Edits to a minibinder against holo-[acyl-carrier-protein] synthase

The target is holo-[acyl-carrier-protein] synthase from the Parcubacteria group, possibly a single domain of it.

Target sequence: MNFDINKLFVGIDLVEVDRFKDIEKQKKFIDNIFSKREINDCRGKNSFEESLAGRFAGKEAVKKTVEESIKFNEIEIINNKNGVPRVNFLNKKMSEKYKSIISISHLKSIAQAICITYKKT

Starting binder sequence: MARKKPDEVLSISHEIYLKNGGKATLRLEIHRYSDGDYLTASLEVKTDDERLTTSLEASLDEVKR

Predicted complex (target, then binder):
Amino acid sequence: MNFDINKLFVGIDLVEVDRFKDIEKQKKFIDNIFSKREINDCRGKNSFEESLAGRFAGKEAVKKTVEESIKFNEIEIINNKNGVPRVNFLNKKMSEKYKSIISISHLKSIAQAICITYKKT
Amino acid sequence: MARKKPDEVLSISHEIYLKNGGKATLRLEIHRYSDGDYLTASLEVKTDDERLTTSLEASLDEVKR
């Protein structure tokens, strides 16, 4: 019951929070990256911009761990009731092929994420 | 609470230099036990003004599920 290291992938990303200032004026950009659920989830946080930057860093990290070229809006990151971010692949083939776990942290200036992806098939 | 000793530990450490002169350090460890593997990872970003550490851990059952 050991990890097959050939199926294990790690990705990281760092994002400047300033990229997400005044983002509400950029509705097309936001809608191409985030689902309505993700936007709503971020509005419940202390800082909307920091939360969005964190999710963006998370999506970037996930994209680095998979073989396919996948769009931002095909990845959904939603906090569970304990505040832990969870990755959902909205494409059925991707969700069957991969399991991704992430951790996200942010400050006022920077957001960062780690993603570990295991290739199930 | 007390950690038993693993049979084997696999470690990778990697440094990434940032445009602003800061540094990111990624650490990844797989702790191998007879009853299953355990993964830990951490990312520390350090700049002149800020330090931020992000960590995750998982068992094999969690990632294969």

All structures and binding effects described here are computed, and none has been measured.

Mutant 1. When introduced together into this binder, L to Y at position 39 and L to E at position 43 are predicted to impair binding severely. Both leucines sit on the binder's third strand, L39 against target F3 and I116, and L43 against target I12, Q112 and I114. The mutant has no reliable bound structure. A carboxylate among isoleucines is probably costly, and tyrosine may be too bulky, but the two effects cannot be separated here.

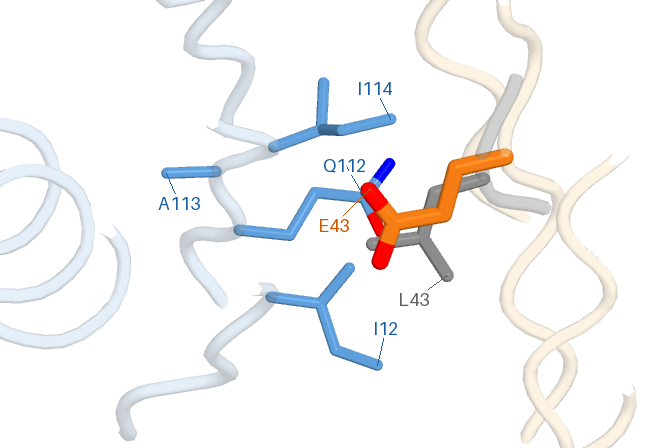
L to E at binder position 43, with the old side chain gray, the new one orange, and target I12, Q112, A113 and I114 blue. Only one of the repeated predictions is pictured each time, with dashes for its possible hydrogen bonds; the description keeps to bonds found in a majority of the models.

Mutant 2. The prediction for D to K at position 37 is reduced affinity. In the parent sequence, this third-strand aspartate lies against target N2 and F3 and hydrogen-bonds to the F3 backbone. Lysine cannot accept a hydrogen bond as a carboxylate does, which may be why the mutant cannot be placed on the target with confidence.

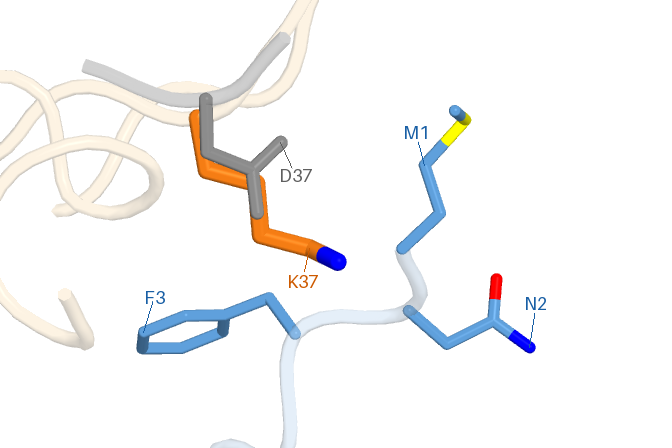
D to K at binder position 37, beside target M1, N2 and F3.

Mutant 3. A look at D to E at position 61 shows no real movement in predicted binding. D61, on the binder's helix, only grazes target M1, and the glutamate finds no lasting partner. Binder R32 picks up a contact with target N2, but keeping the same charge at a marginal site seems to matter little, and the edit is left behind.

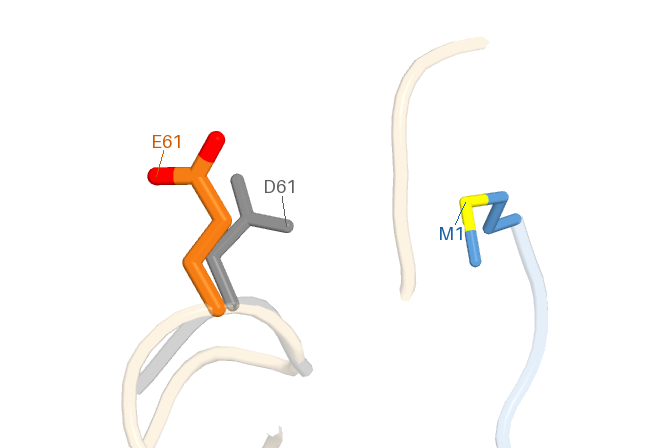
D to E at binder position 61, with target M1.

Mutant 4. With E to K at position 50, the binder's modelled grip is looser than before. The glutamate reaches from a binder loop to rest on target L107 and hydrogen-bond to target S109. Lysine gives no trustworthy complex. It probably forfeits that bond, and its positive charge may also be unwelcome near target K108.

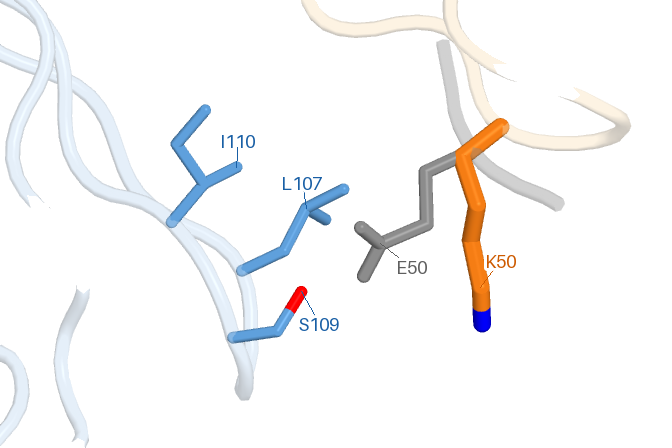
E to K at binder position 50, near target L107, S109 and I110.

Mutant 5. Against the parent sequence, E to M at position 50 with L to E at position 56 is predicted to make a far poorer binder. L56, on the binder's fourth strand, covers a largely hydrophobic patch formed by target I101, I102, S103, I114 and I116. The mutant's docking is uncertain. Burying a charge there is a likely cause, although methionine also gives up the carboxylate that bonds to target S109.

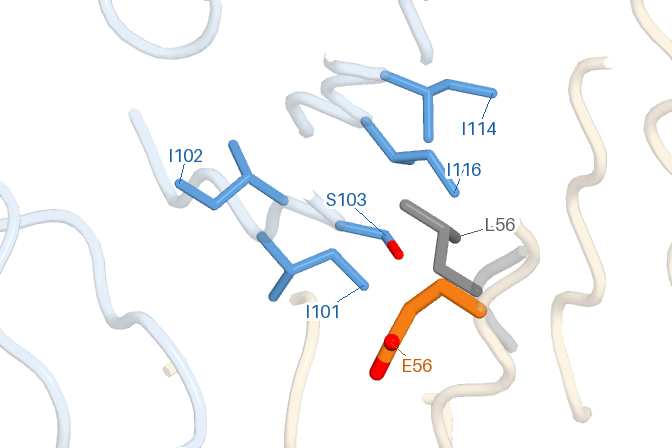
L to E at binder position 56, with target I101, I102, S103, I114 and I116.

Mutant 6. Given L to V at position 52 and L to Q at position 56, affinity is expected to fall sharply. Binder L52, also on the fourth strand, normally lies across target S105, H106, L107 and Q112, and the mutant yields no convincing complex. Glutamine is uncharged, so polarity alone may be enough to spoil position 56, but the shorter, branched valine could share the blame.

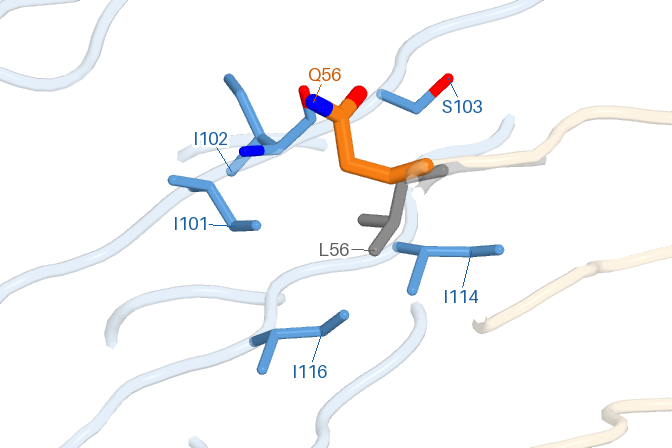
L to Q at binder position 56, with target I101, I102, S103, I114 and I116.

Mutant 7. Introduced on its own, L to F at position 39 greatly impairs predicted binding. The leucine fits against target F3 and I116, whereas phenylalanine leaves the binding mode unresolved. Both are hydrophobic, so the trouble is probably the size and rigidity of the ring. That would fit the tyrosine in mutant 1 as well.

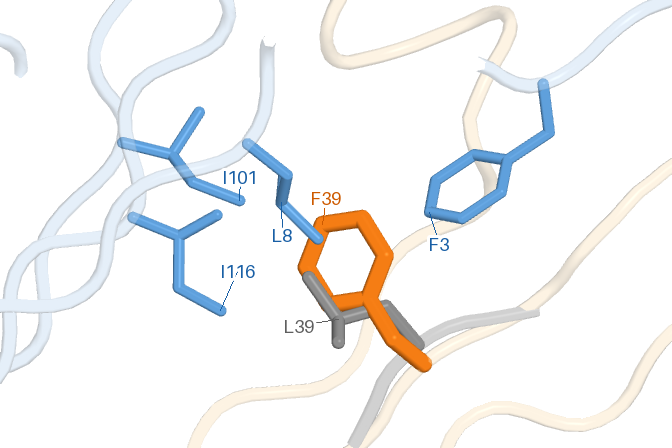
L to F at binder position 39, among target F3, L8, I101 and I116.

Mutant 8. For A to H at position 41 with L to F at position 52, the computed verdict is much lower affinity. Binder A41, on the third strand, just brushes target I114 and I116, while binder L52 meets the target around H106 and L107. Both replacements add a ring and could crowd the interface, but there is no dependable structure to show which does the harm.

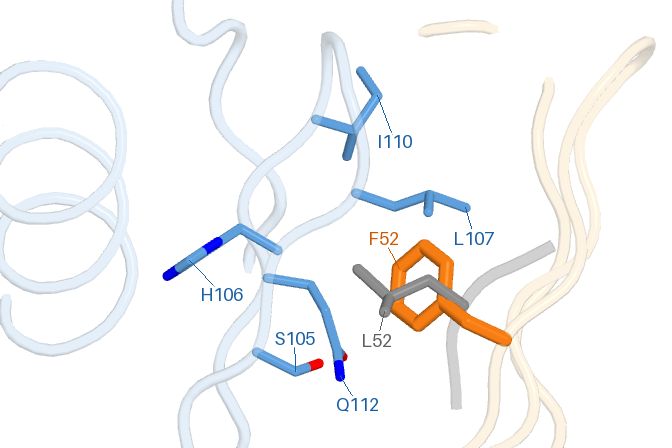
L to F at binder position 52, with target S105, H106, L107, I110 and Q112.

Mutant 9. L to M at position 43 turns out to weaken predicted binding. Methionine keeps the contacts with target I12 and Q112, including the backbone hydrogen bond to Q112, but loses target I114. Leucine's branched shape apparently fills this space better than a flexible, unbranched chain does.

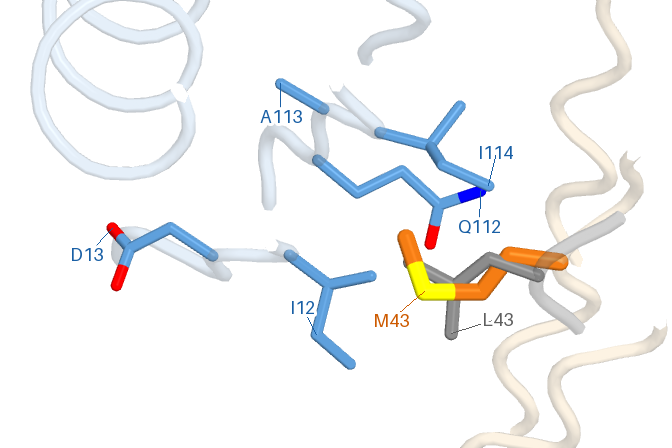
L to M at binder position 43, with target I12, D13, Q112, A113 and I114.

Mutant 10. The variant with L to K at position 26 has a far looser predicted hold on the target. From the binder's second strand, L26 presses against target V10 and I12, and with lysine no credible bound arrangement emerges. Those nonpolar side chains presumably offer an ammonium group nothing in return for the water it must shed.

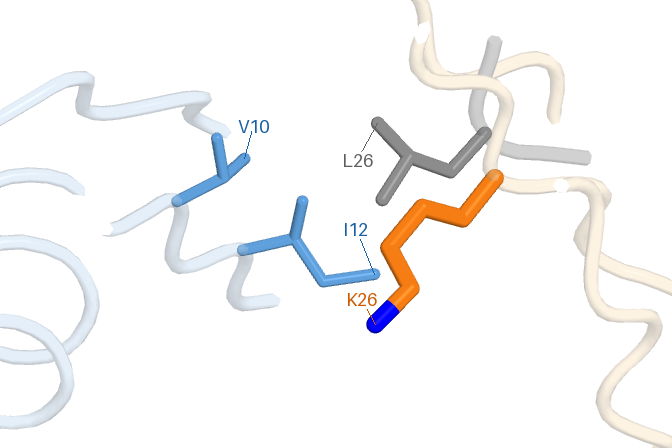
L to K at binder position 26, beside target V10 and I12.

Mutant 11. Compared with the parent sequence, L to F at position 18 is predicted to leave a poorer binder. This first-strand position touches target L14 with either side chain, but in the mutant binder L26 loses its contact with target V10. The larger ring may disturb neighbouring packing while finding no new partner of its own.

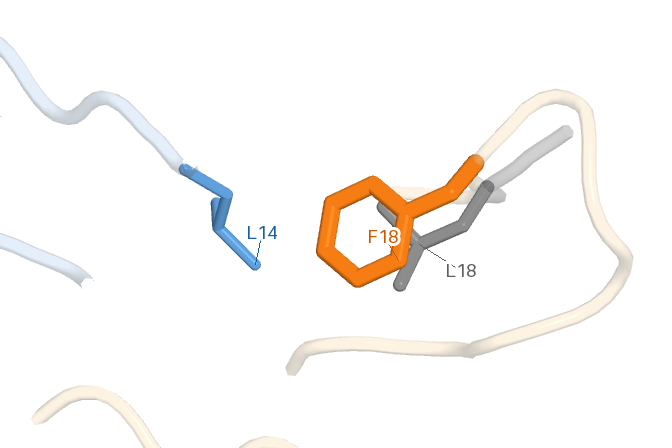
L to F at binder position 18, beside target L14.

Mutant 12. With S to A at position 42, affinity is expected to decrease. Serine and alanine at this third-strand position both make only glancing contact with target I114, so the contacts do not explain the loss. The starting design remains the parent sequence.

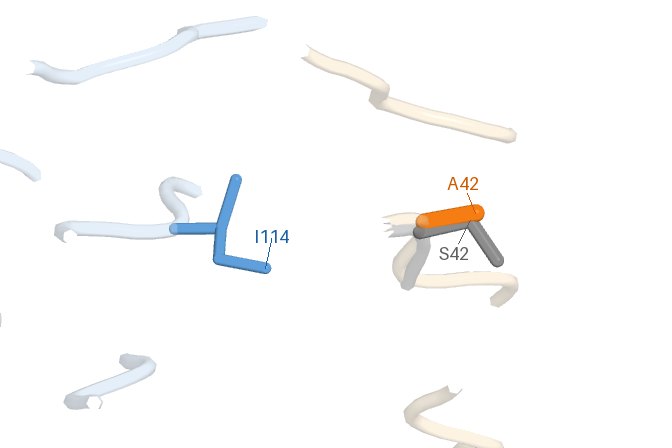
S to A at binder position 42, with target I114.

Mutant 13. When introduced into the binder, V to L at position 63 improves predicted binding. On the binder's helix, valine touches target F3 and Y118. Leucine keeps F3 and exchanges Y118 for target I101 and I116, so its extra length probably lets the helix reach the hydrophobic patch that binder L56 also uses. This mutant becomes the parent sequence.

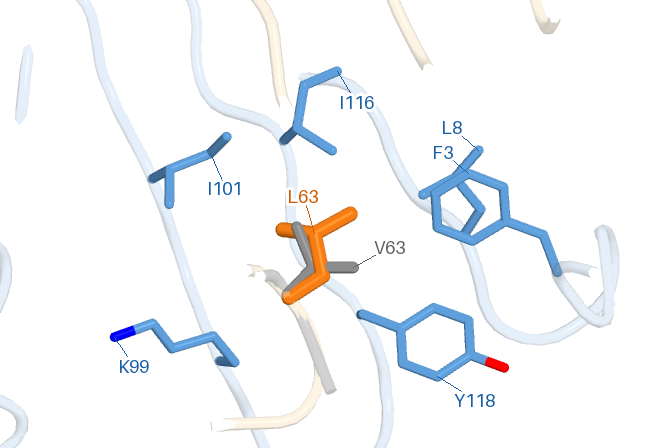
V to L at binder position 63, among target F3, L8, K99, I101, I116 and Y118.

Mutant 14. The prediction for L to S at position 52 is essentially unchanged affinity. Serine loses leucine's packing against target S105, H106 and Q112, but still touches target L107 and makes side-chain hydrogen bonds to S105 and Q112. Nearby bonds rearrange, with binder T54 switching from target S105 to S103. Polar contacts seem to compensate for lost packing on this more polar stretch, and the edit is not kept.

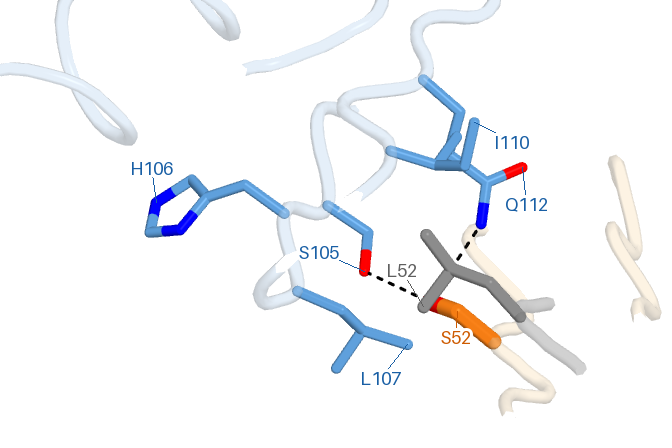
L to S at binder position 52, with target S105, H106, L107, I110 and Q112.

Mutant 15. A look at V to T at position 45 shows stronger predicted binding. This third-strand valine rests against target L14 and Q112. Threonine, of nearly the same shape, keeps L14 and hydrogen-bonds to Q112, which plausibly suits a site where nonpolar and polar surfaces meet. Binder A41, L43 and T54 also gain contact with target I114, while binder R32 and D37 lose their bonds to the target's F3 backbone, so the effect may not be purely local. The edit joins L63 in the parent sequence.

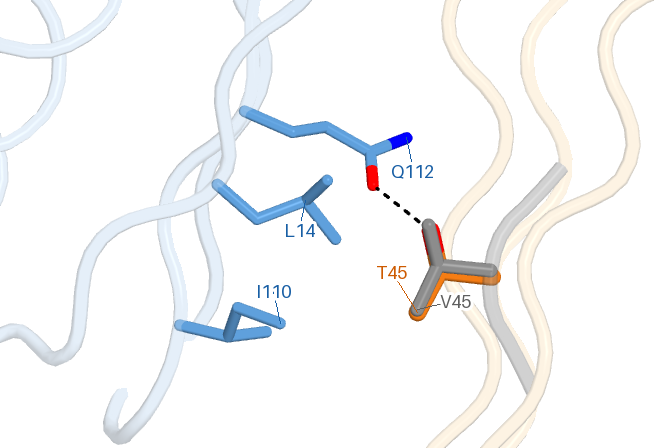
V to T at binder position 45, near target L14, I110 and Q112.

Mutant 16. With T to A at position 54, the modelled grip is about as tight as before. Alanine on the fourth strand still touches target S103 and I104, but gives up the hydrogen bonds to target S105 and Q112 and the contact with target I114. Those bonds may be worth little overall, or new packing, such as binder L26 on target I114, may offset them. The parent sequence keeps threonine.

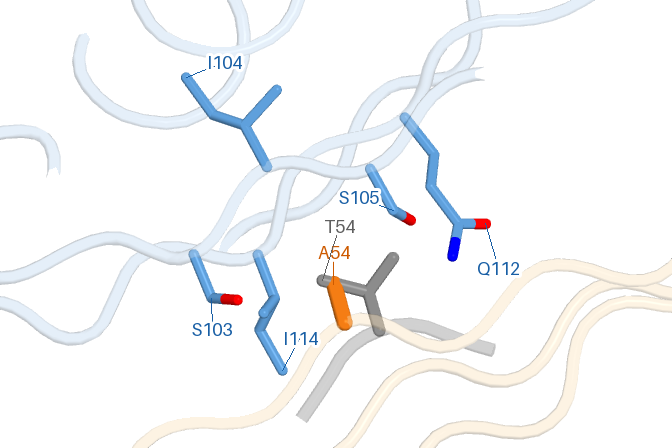
T to A at binder position 54, with target S103, I104, S105, Q112 and I114.

Mutant 17. Against the parent sequence, V to M at position 9 is predicted to leave binding much the same. The first-strand valine hardly reaches target M1, while the longer methionine packs against it. A chain terminus is often mobile, which may be why the added contact brings no clear benefit. The edit is dropped.

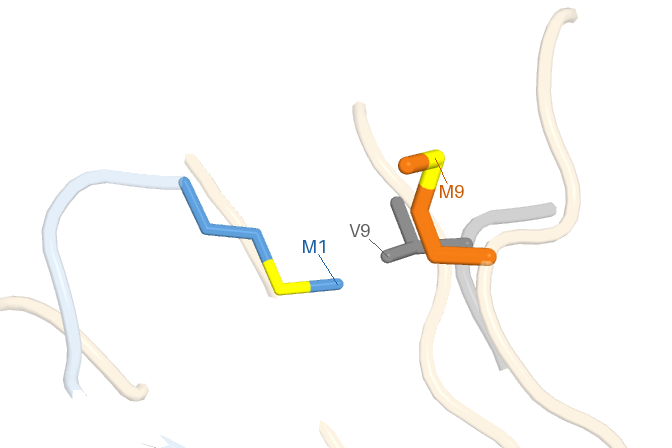
V to M at binder position 9, beside target M1.

Mutant 18. Given L to A at position 60 and K to M at position 64, affinity is expected to increase. In the parent sequence's helix, L60 touches only target F3, while K64 contacts target N2 and Y118 and bonds to the N2 backbone. Afterwards both positions lie against target M1, N2 and F3, and M64 keeps Y118. Binder R32 regains its bond to the target's F3 backbone, and binder D37 pairs backbone to backbone with target M1. A smaller side chain and an uncharged one may let the target's N-terminus settle closer, though neither edit can be credited alone. Both are carried forward.

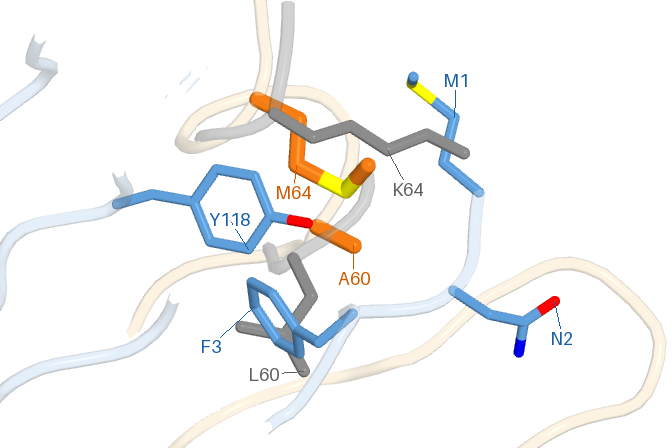
L to A at binder position 60 and K to M at position 64, with target M1, N2, F3 and Y118.

Mutant 19. When introduced into this binder, T to V at position 53 has no appreciable effect on predicted binding. The fourth-strand threonine only skims target S105 and Q112. With valine, the backbone hydrogen-bonds to S105, but the bonds that binder R32 and D37 gained in mutant 18 disappear. The changes may cancel, and the edit is not adopted.

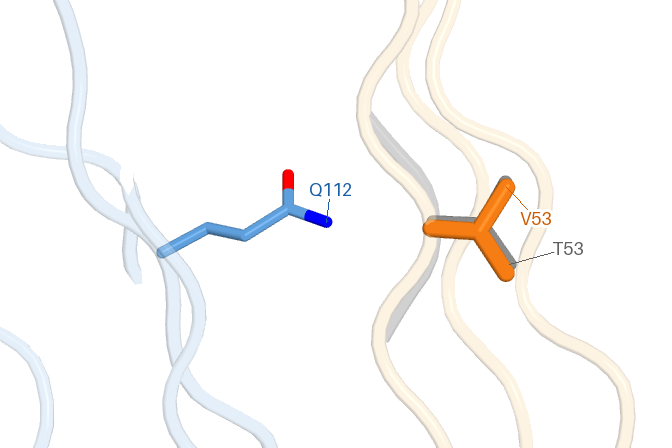
T to V at binder position 53, with target Q112.

The best design is mutant 18, which is predicted to bind far better than the start and has a confidently modelled interface. It carries V to T at position 45, L to A at position 60, V to L at position 63 and K to M at position 64.

Final binder sequence: MARKKPDEVLSISHEIYLKNGGKATLRLEIHRYSDGDYLTASLETKTDDERLTTSLEASADELMR

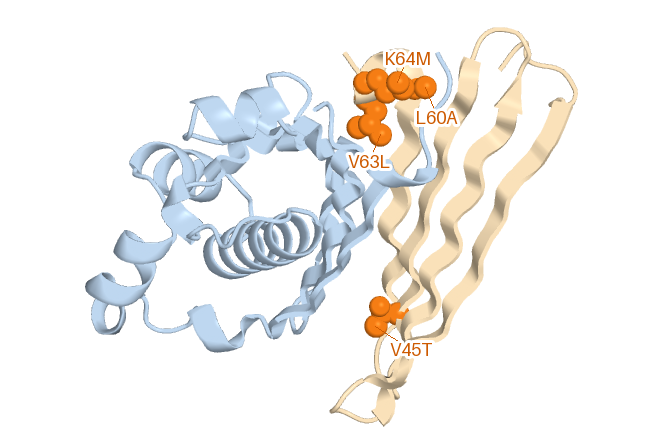
The whole final complex, with the target pale blue, the binder pale orange and the side chains that differ from the start as orange spheres.

The predictions favor a binder that covers the target's hydrophobic strands with closely fitting aliphatic side chains. Leucines at binder positions 18, 26, 39, 43 and 56 carry this surface, meeting target V10, I12, L14, I101, I114 and I116. Shape appears to matter as well as hydrophobicity, since phenylalanine at 18 or 39 and methionine at 43 each weaken predicted binding. Charged or polar residues at 26, 43 and 56 are best avoided, although the evidence at 43 and 56 comes from paired edits, as does the case against rings at 41 and 52.

Around that core, the predictions favor aspartate at binder position 37 and glutamate at 50 over lysine, serine over alanine at 42, and threonine at 45, where a hydroxyl can reach target Q112. Binder positions 52 and 54 are more forgiving, accepting serine and alanine respectively. On the binder's helix, the preference is for leucine at 63, facing target F3 and I101, and for alanine at 60 together with methionine at 64, giving the target's N-terminal residues a nonpolar surface to lie against.